# Side-chain swaps in a minibinder against GrpE

The target is protein GrpE from the Patescibacteria group, possibly a single domain of it.

Target sequence: MKKQKQQNEVLEGEVKQEDQLVNQKTEREVWKDKYIRALADYQNLEKRTRDEHYQVRMFAGLAVIEKLLPVVDLLEKAADHLRDQGLELALKELYSFFHSVGVEKIDVLGKPFDPYNMDCIEIVPEGDENTVVSVVSDGYRMHGKIIRPAKVKVGKKVEEESINE

Starting binder: DIEELIEAIMKLIIIVFYLEKVLYRLRGRAGDGGDDDDDDDDDDDDGDFNKDLIAMIKDLIRILYKFIIALYLKLIEKRRRRRRR

Co-folded model of the target and the binder:
């Protein structure tokens, strides 16, 4: 788990070559070079550690959210069918929770089909050409990253007669 | 429909059990004893990360219990209607 000394190999190579020149230079110049190099290494490590912590915080709980999404689909269907105010309020709290952890629905209805964030499960002879007519299951993203694509029905004007095009 | 309500409740209960299992592991029950060789715990403070994740999971469980309760009350209501109380 821990790196304790593997960071030094690059620095040793460079220091080794400069030592032959430094035998005829002041000790102060040698220490200054080592200090500047160590400071740069520290700053790079600090930035890298900060970036890694950011990624971990942004995607904490992704596996949990992914397992929850099919259940959310069921809850949305139940709330629509039952028209129960208690279920609707609970869904509102769930969507607020999603927002607080960076999860949001992908807005796809009425937009052109985009295979990056959508899966077409059926083509229907209605609506605009290559445009999402209905959403079968919602897609979600977390902090901008797609975690589940939307499953959609896409329109096709198959009955459109050829009009001199 | 009563069967759909039962299915939804069962799936919610299963997810809650999964989340409770995750919470149990995050609180460092069994696997954390003495495996540290020292010196390397400074570069990754699991305590702060685990606290944020634990809080998120607890909030989610609370919300799921609200769904379970609402569905259960609806199930009871539909059973009473069938019995003509």
């Amino acid at each position: 788990m821990k790196k304790q000394k593997q960071q030094n190999e690059v620095l040793e190579g460079e220091v080794k070559q400069e030592d032959q020149l430094v035998n005829q230079k002041t000790e102060r110049e040698v220490w200054k070079d080592k200090y500047i190099r160590a400071l740069a290494d520290y700053q790079n490590l600090e930035k890298r550690t900060r970036d890694e912590h950011y990624q971990v915080r942004m995607f904490a709980g992704l596996a949990v959210i992914e397992k929850l999404l099919p259940v959310v689909d069921l809850l949305e269907k139940a709330a629509d069918h039952l028209r129960d105010q208690g279920l609707e309020l609970a869904l509102k709290e769930l969507y607020s929770f999603f927002h607080s952890v960076g999860v949001e629905k992908i807005d796809v209805l009425g937009k052109p089909f985009d295979p990056y964030n959508m899966d077409c499960i059926e083509i229907v002879p209605e609506g605009d050409e290559n445009t999402v007519v209905s959403v079968v299951s919602d897609g979600y993203r977390m902090h901008g990253k797609i975690i589940r694509p939307a499953k959609v029905k896409v329109g096709k004007k198959v009955e459109e007669e050829s009009i001199n095009e | 429909d009563i069967e759909e309500l039962i299915e939804a409740i069962m799936k919610l209960i299963i997810i809650v059990f999964y989340l409770e299992k995750v919470l149990y592991r995050l609180r460092g029950r069994a696997g954390d004893g003495g495996d540290d060789d020292d010196d390397d715990d400074d570069d990754d403070d699991d305590g702060d990360f685990n606290k944020d994740l634990i809080a998120m999971i607890k909030d989610l469980i609370r919300i799921l219990y609200k769904f379970i309760i609402a569905l259960y009350l609806k199930l009871i209501e539909k059973r009473r209607r069938r019995r003509r109380r």

Every structure and every effect on binding described here is predicted by computation, not measured.

## Variant 1

Met56Phe/Phe67Leu is predicted to destabilize the complex. Both swaps lie in the binder's second helix, where Met56 rests on target Phe97 and Val101, and Phe67 sits among target Leu75, Leu87, Ala90, Leu91 and Leu94. The variant has no reliable placement, so neither swap can be singled out. The starting design remains the reference.

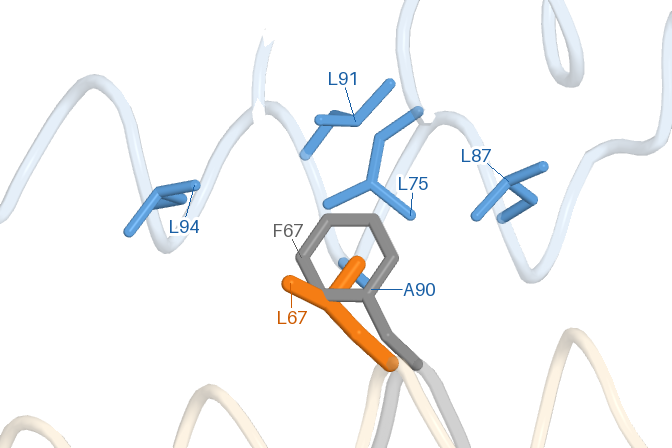
Phe67Leu beside target Leu75, Leu87, Ala90, Leu91 and Leu94, with the old side chain gray, the new one orange and target residues blue. Each close-up shows one of several predicted models, with close polar atoms joined by dashes; only those that persist from model to model count as bonds in the text.

## Variant 2

With Asp43Lys/Phe67Tyr, predicted binding is weaker, and the binder's position becomes uncertain. Its loop residue Asp43 has no lasting target contact in the reference. Tyr67 would bring a hydroxyl into the target's leucine-rich patch, a plausible cost, although the loop's charge reversal may also matter.

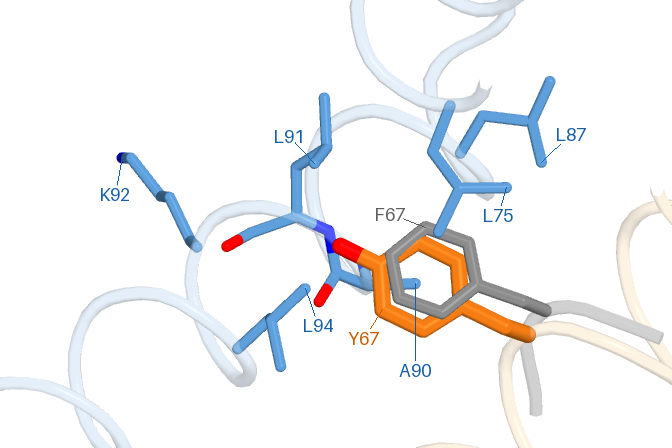
Phe67Tyr among target Leu75, Leu87, Ala90, Leu91 and Leu94.

## Variant 3

Leu5Met/Tyr18Thr/Leu53Phe/Lys74Glu is disfavored by the calculation and yields no dependable pose. Binder Leu5 and Leu53 only graze the target, whereas Tyr18 lies against target Lys67 and Lys74 forms a salt bridge with target Asp84. Shortening the tyrosine and putting an acid opposite Asp84 could both hurt.

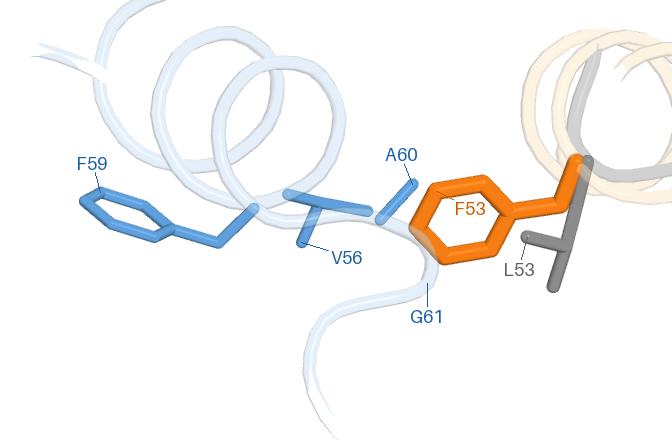
Leu53Phe, overlaid on the reference pose, near target Val56, Phe59, Ala60 and Gly61.

## Variant 4

Ile15Met/Phe67Leu outperforms the reference in silico by a wide margin and replaces it. In the binder's first helix, Ile15 touches target Val71, while the longer, flexible Met15 reaches Val64, Lys67 and Leu68 instead. Binder Leu67 keeps target Leu75, Ala90 and Leu91 but gives up Leu87 and Leu94, and binder Phe49 leaves target Val56.

Methionine may fit this nonpolar stretch better than branched isoleucine, though the swaps are not tested separately. Phe67Leu also appears in variant 1, so its effect needs to be read with its partner's.

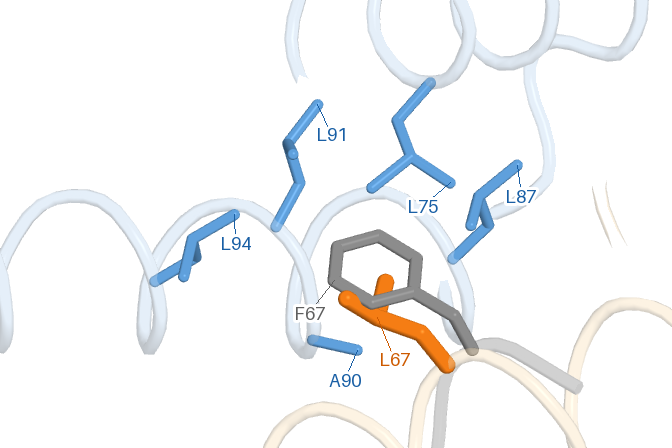
Phe67Leu with target Leu75, Leu87, Ala90, Leu91 and Leu94.

## Variant 5

For Ala8Met/Phe49Thr/Asp59Phe/Lys74Tyr, predicted binding is much weaker, with no trustworthy pose. In the reference, binder Ala8 meets target Leu74 and Phe49 leans on target Arg57, while Asp59 and Lys74 brush target Phe97 and Asp84, respectively. Crowding at position 8 or losing the ring at 49 are possible causes.

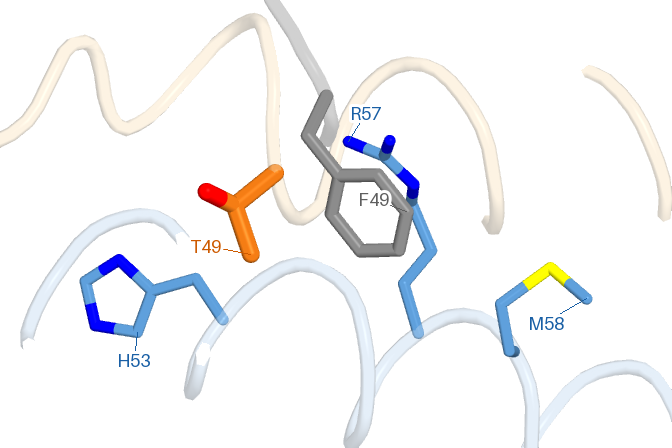
Phe49Thr near target His53, Arg57 and Met58.

## Variant 6

Met56Phe/Ile63Val is predicted to destabilize the complex greatly, leaving the binding mode unresolved. Binder Met56 and Ile63 both touch target Phe97, and Ile63 also covers Glu93 and Leu94. Enlarging one while trimming the other may upset their shared fit in this reference.

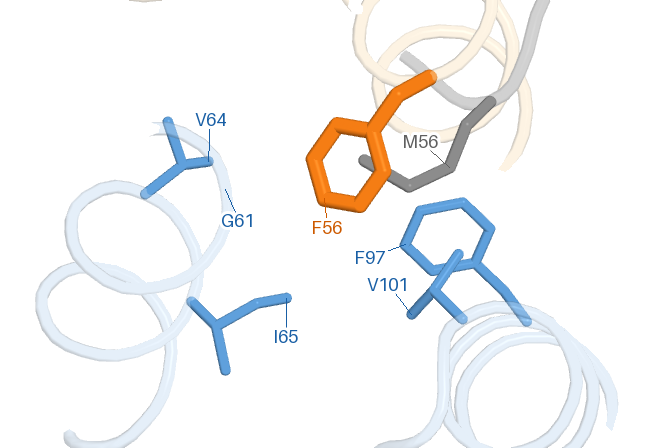
Met56Phe beside target Gly61, Val64, Ile65, Phe97 and Val101.

## Variant 7

The calculation strongly disfavors Asp45Leu/Met56Phe and cannot place the binder with confidence. Binder Asp45 only skims target Arg57, so little direct contact is at stake there. Met56Phe has now accompanied several losses, which casts suspicion on the rigid ring in these backgrounds, but it has never appeared alone.

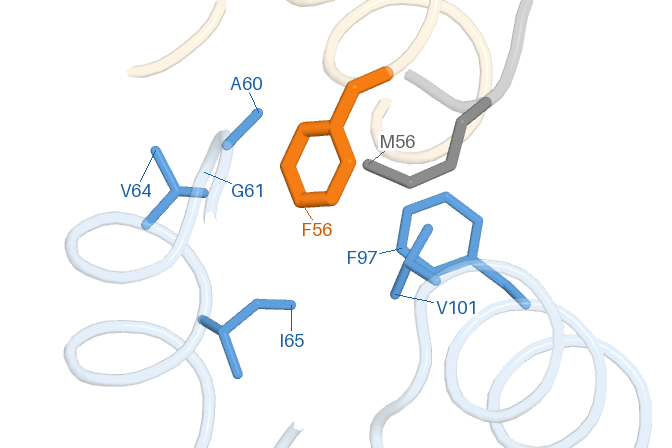
Met56Phe with target Ala60, Gly61, Val64, Ile65, Phe97 and Val101.

## Variant 8

Glu4Gly/Tyr18Gln/Ile63Ser/Leu67Glu badly underperforms in silico and finds no convincing pose. Binder Ile63 and Leu67 cover the target's hydrophobic surface around Leu75, Leu91, Leu94 and Phe97, where a small polar serine and a charged glutamate are likely poor substitutes. The other swaps remove the ring lying on target Lys67 and add helix-weakening glycine.

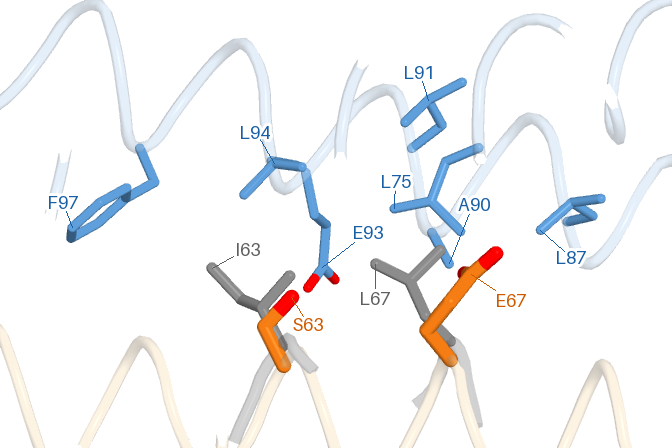
Leu67Glu and Ile63Ser, overlaid on the reference pose, facing target Leu75, Leu87, Ala90, Leu91, Glu93, Leu94 and Phe97.

## Variant 9

Glu4Met/Leu19Ile/Leu60Tyr/Leu64Ala gives far weaker predicted binding and an uncertain arrangement. In the reference, binder Leu60 fits against target Leu68 and Phe97, Leu19 meets target Val64, and Glu4 and Leu64 make only glancing contact. A bulky tyrosine with a polar tip may not suit the nonpolar space at 60, though the swaps cannot be disentangled.

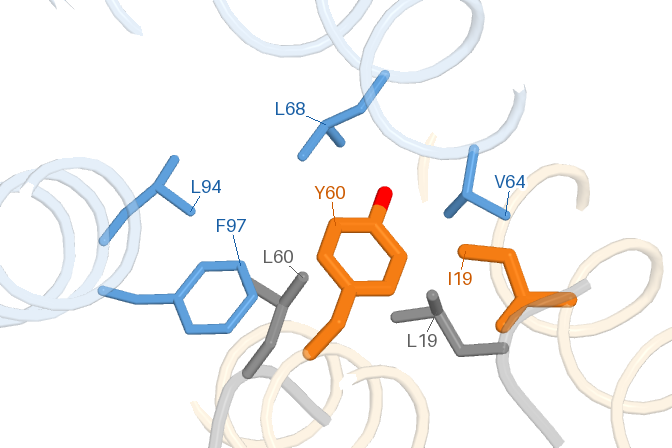
Leu60Tyr and Leu19Ile near target Val64, Leu68, Leu94 and Phe97.

## Variant 10

Leu19Ile/Asp46Glu is heavily disfavored by the calculation, and no reliable pose emerges. Binder Leu19 touches target Val64, and Asp46 pairs with target Arg57. Both swaps preserve chemical character while changing shape or reach, and the known contacts do not explain so large a loss.

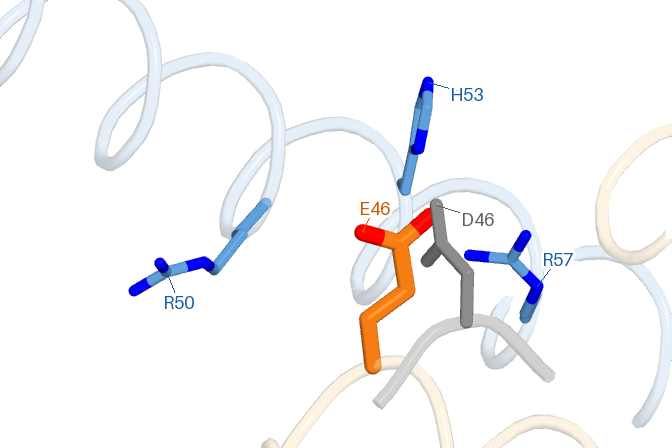
Asp46Glu near target Arg50, His53 and Arg57.

## Variant 11

Leu53Met/Lys66Leu is predicted to destabilize the complex substantially. Binder Met53 settles onto target Ala60 and Gly61, which leucine only grazes, and binder Phe49 shifts from target Arg57 to Val56. Meanwhile, Leu66 gives up lysine's packing and salt bridge with target Glu93 and merely brushes Ala90. Losing that charge pair may contribute in this background.

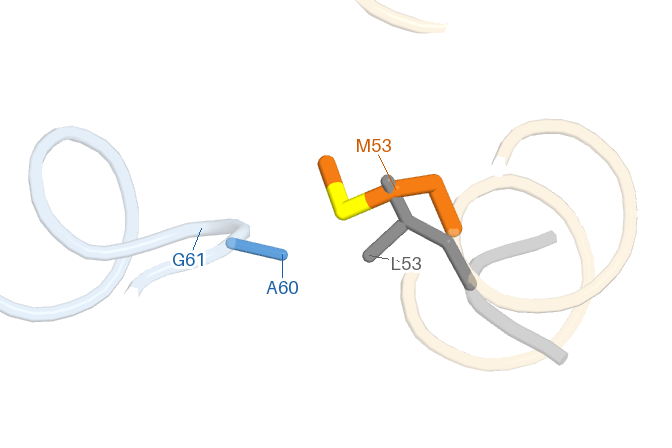
Leu53Met beside target Ala60 and Gly61.

## Variant 12

With Ala8Pro/Met15Ile, predicted binding falls sharply. Binder Pro8 loses alanine's contact with target Leu74 and only skims Leu75. Ile15 touches target Leu68 and Val71 but no longer reaches Val64 or Lys67. Added contacts, binder Lys11 on target Val71 and binder Phe49 on target Val56, do not compensate. The result fits a preference for methionine at 15, but proline could also distort the first helix.

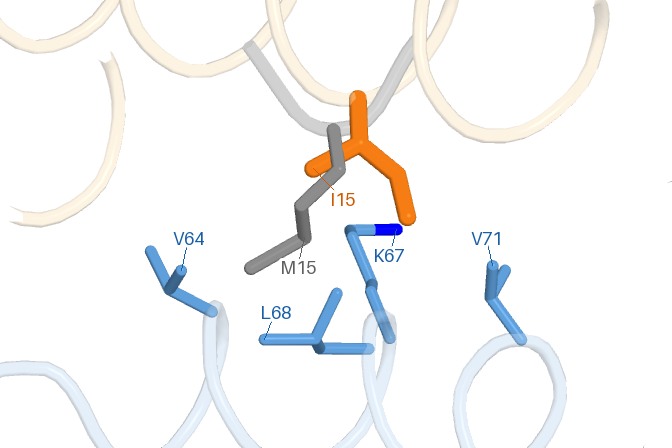
Met15Ile with target Val64, Lys67, Leu68 and Val71.

## Variant 13

Lys66Phe/Leu71His falls far behind the reference in silico and has no well-defined pose. The first swap removes the binder's Lys66 salt bridge to target Glu93. The second puts a polar ring where leucine covers target Leu87. Either could be costly.

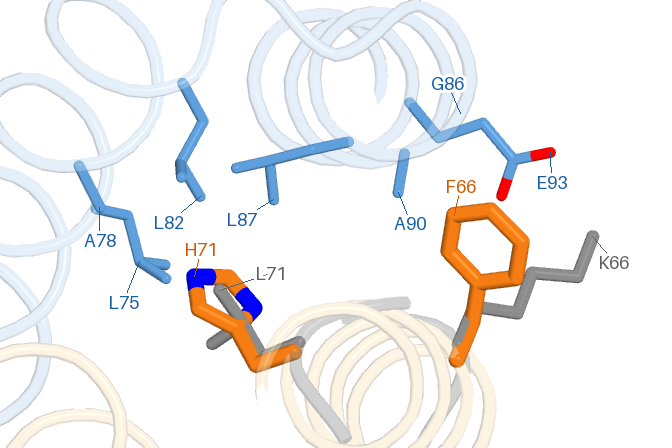
Lys66Phe and Leu71His, overlaid on the reference pose, near target Leu75, Ala78, Leu82, Leu87, Ala90 and Glu93.

## Variant 14

Glu4Phe/Leu12Thr is predicted to stabilize the complex and becomes the reference. Near the start of the binder's first helix, Glu4 hardly reaches target Lys77 and His81, whereas Phe4 lies against Leu74, Lys77 and Ala78. Binder Thr12 retains only a trace of leucine's contact with target Val71 and Leu75. The ring's new nonpolar contact probably outweighs that loss, though neither swap is isolated.

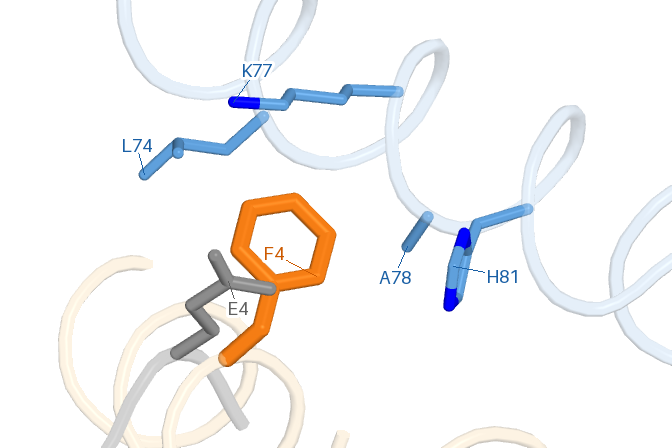
Glu4Phe beside target Leu74, Lys77, Ala78 and His81.

## Variant 15

Ala8Val/Lys11Gln/Asp45Leu/Phe49Tyr gives stronger predicted binding, and all these swaps carry forward into the new reference. Binder Ala8 has no steady contact by this stage, while the slightly larger Val8 reaches target Leu74, Leu75 and Ala78. Binder Gln11, like the lysine it replaces, rests on target Leu74.

In the second helix, Leu45 trades a hydrogen bond to target His53 and a salt bridge to Arg57 for packing against His53. Tyr49 keeps target Val56 but loses Ala60. Elsewhere, binder Lys74 regains its bridge to target Asp84, and binder Glu7 leaves target Leu74. Better filling at position 8 is an appealing explanation, but the credit belongs to the set.

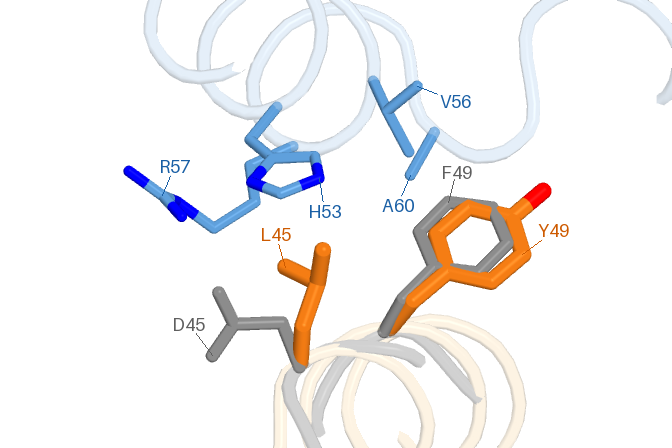
Phe49Tyr and Asp45Leu near target His53, Val56, Arg57 and Ala60.

## Variant 16

Met15Phe/Met56Phe/Lys66Leu/Arg84Ala leaves predicted binding about the same, so the reference stays. Binder Phe15 adds target Val64 and Val71 to methionine's Lys67 and Leu68. Binder Phe56 adds target Gly61, Val64 and Ile65 to Phe97 and Val101, and binder Asp52 and Asp59 gain target Arg57 and Phe97, respectively. Position 84 stays off the interface.

Against these gains, binder Leu66 and Arg62 lack the former bridges to target Glu93, Leu19 leaves target Val64, and Glu77 approaches the like-charged target Asp84. The effects may cancel.

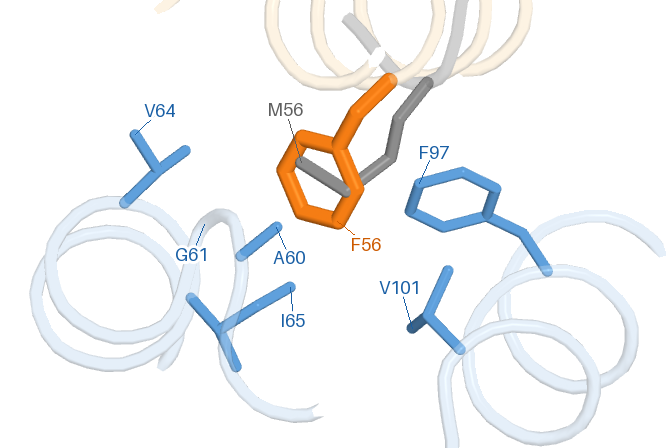
Met56Phe among target Ala60, Gly61, Val64, Ile65, Phe97 and Val101.

## Variant 17

The calculation is essentially indifferent to Asp1Met/Met56Phe, which is not kept. Binder Met1 rests on target His81, which aspartate only brushes. Phe56 again spreads onto target Gly61, Val64 and Ile65, and binder Asp59 meets target Phe97. The contacts do not explain why the extra coverage brings no gain.

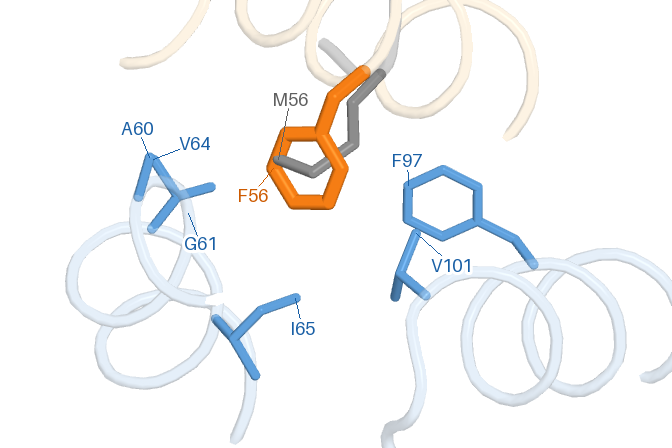
Met56Phe facing target Ala60, Gly61, Val64, Ile65, Phe97 and Val101.

## Variant 18

Ala55Lys/Met56Phe performs about as well as the reference in silico and does not replace it. Binder position 55 has no steady target contact before or after. Phe56 makes the same broader contacts, while binder Asp52 pairs with target Arg57 and Asp59 meets target Phe97. The ring appears tolerated in this background, unlike in earlier variants, but offers no evident advantage.

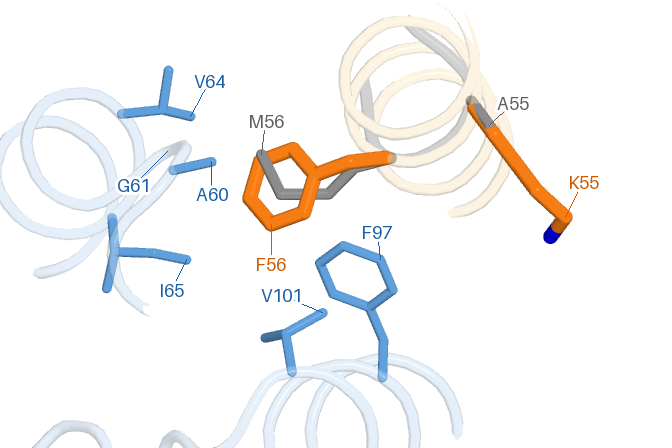
Met56Phe and Ala55Lys, with target Ala60, Gly61, Val64, Ile65, Phe97 and Val101.

## What the predictions favor

The best design is variant 15, which combines Glu4Phe/Ala8Val/Lys11Gln/Leu12Thr/Ile15Met/Asp45Leu/Phe49Tyr/Phe67Leu. It has a confidently modelled interface and far stronger predicted binding than the start.

Final binder: DIEFLIEVIMQTIIMVFYLEKVLYRLRGRAGDGGDDDDDDDDDDLDGDYNKDLIAMIKDLIRILYKLIIALYLKLIEKRRRRRRR

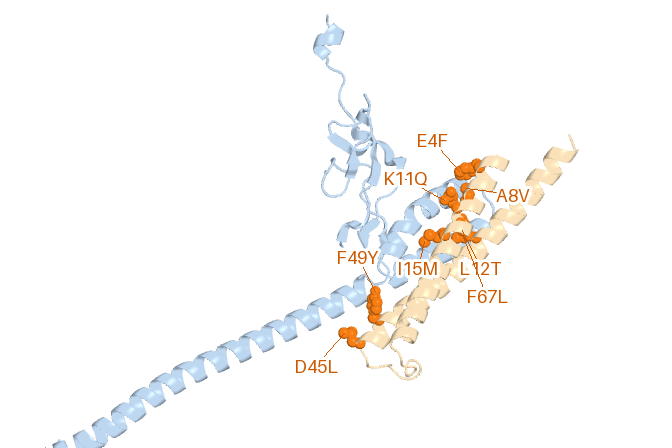
The final complex, with the target pale blue, the binder pale orange and side chains that differ from the start as orange spheres.

The predictions favor a binder whose two helices cover the target's largely nonpolar helical surface. On the first helix, that means an aromatic ring at 4 against target Lys77 and Ala78, a compact hydrophobe at 8 against Leu74, Leu75 and Ala78, and flexible methionine at 15 against Lys67 and Leu68. Binder Tyr18 and Leu19 extend the cover over target Lys67 and Val64.

On the second helix, binder Met56, Leu60 and Ile63 surround target Phe97, Leu67 meets target Leu75, Ala90 and Leu91, and Ala70 and Leu71 cover target Leu87. Binder Leu45 and Tyr49 add contact with target His53 and Val56. Positive side chains suit the acidic edge: binder Arg62 and Lys66 pair with target Glu93, and Lys74 with target Asp84, although variant 16 suggests that the Glu93 bridges can be traded away.

Because swaps always come in groups, the cautions are inferences. The predictions argue against polar or charged groups at binder positions 60, 63, 67 and 71, an acid opposite target Asp84, and proline within the first helix. They also give no reason to enlarge Met56, where a ring touches more of the target without improving predicted binding.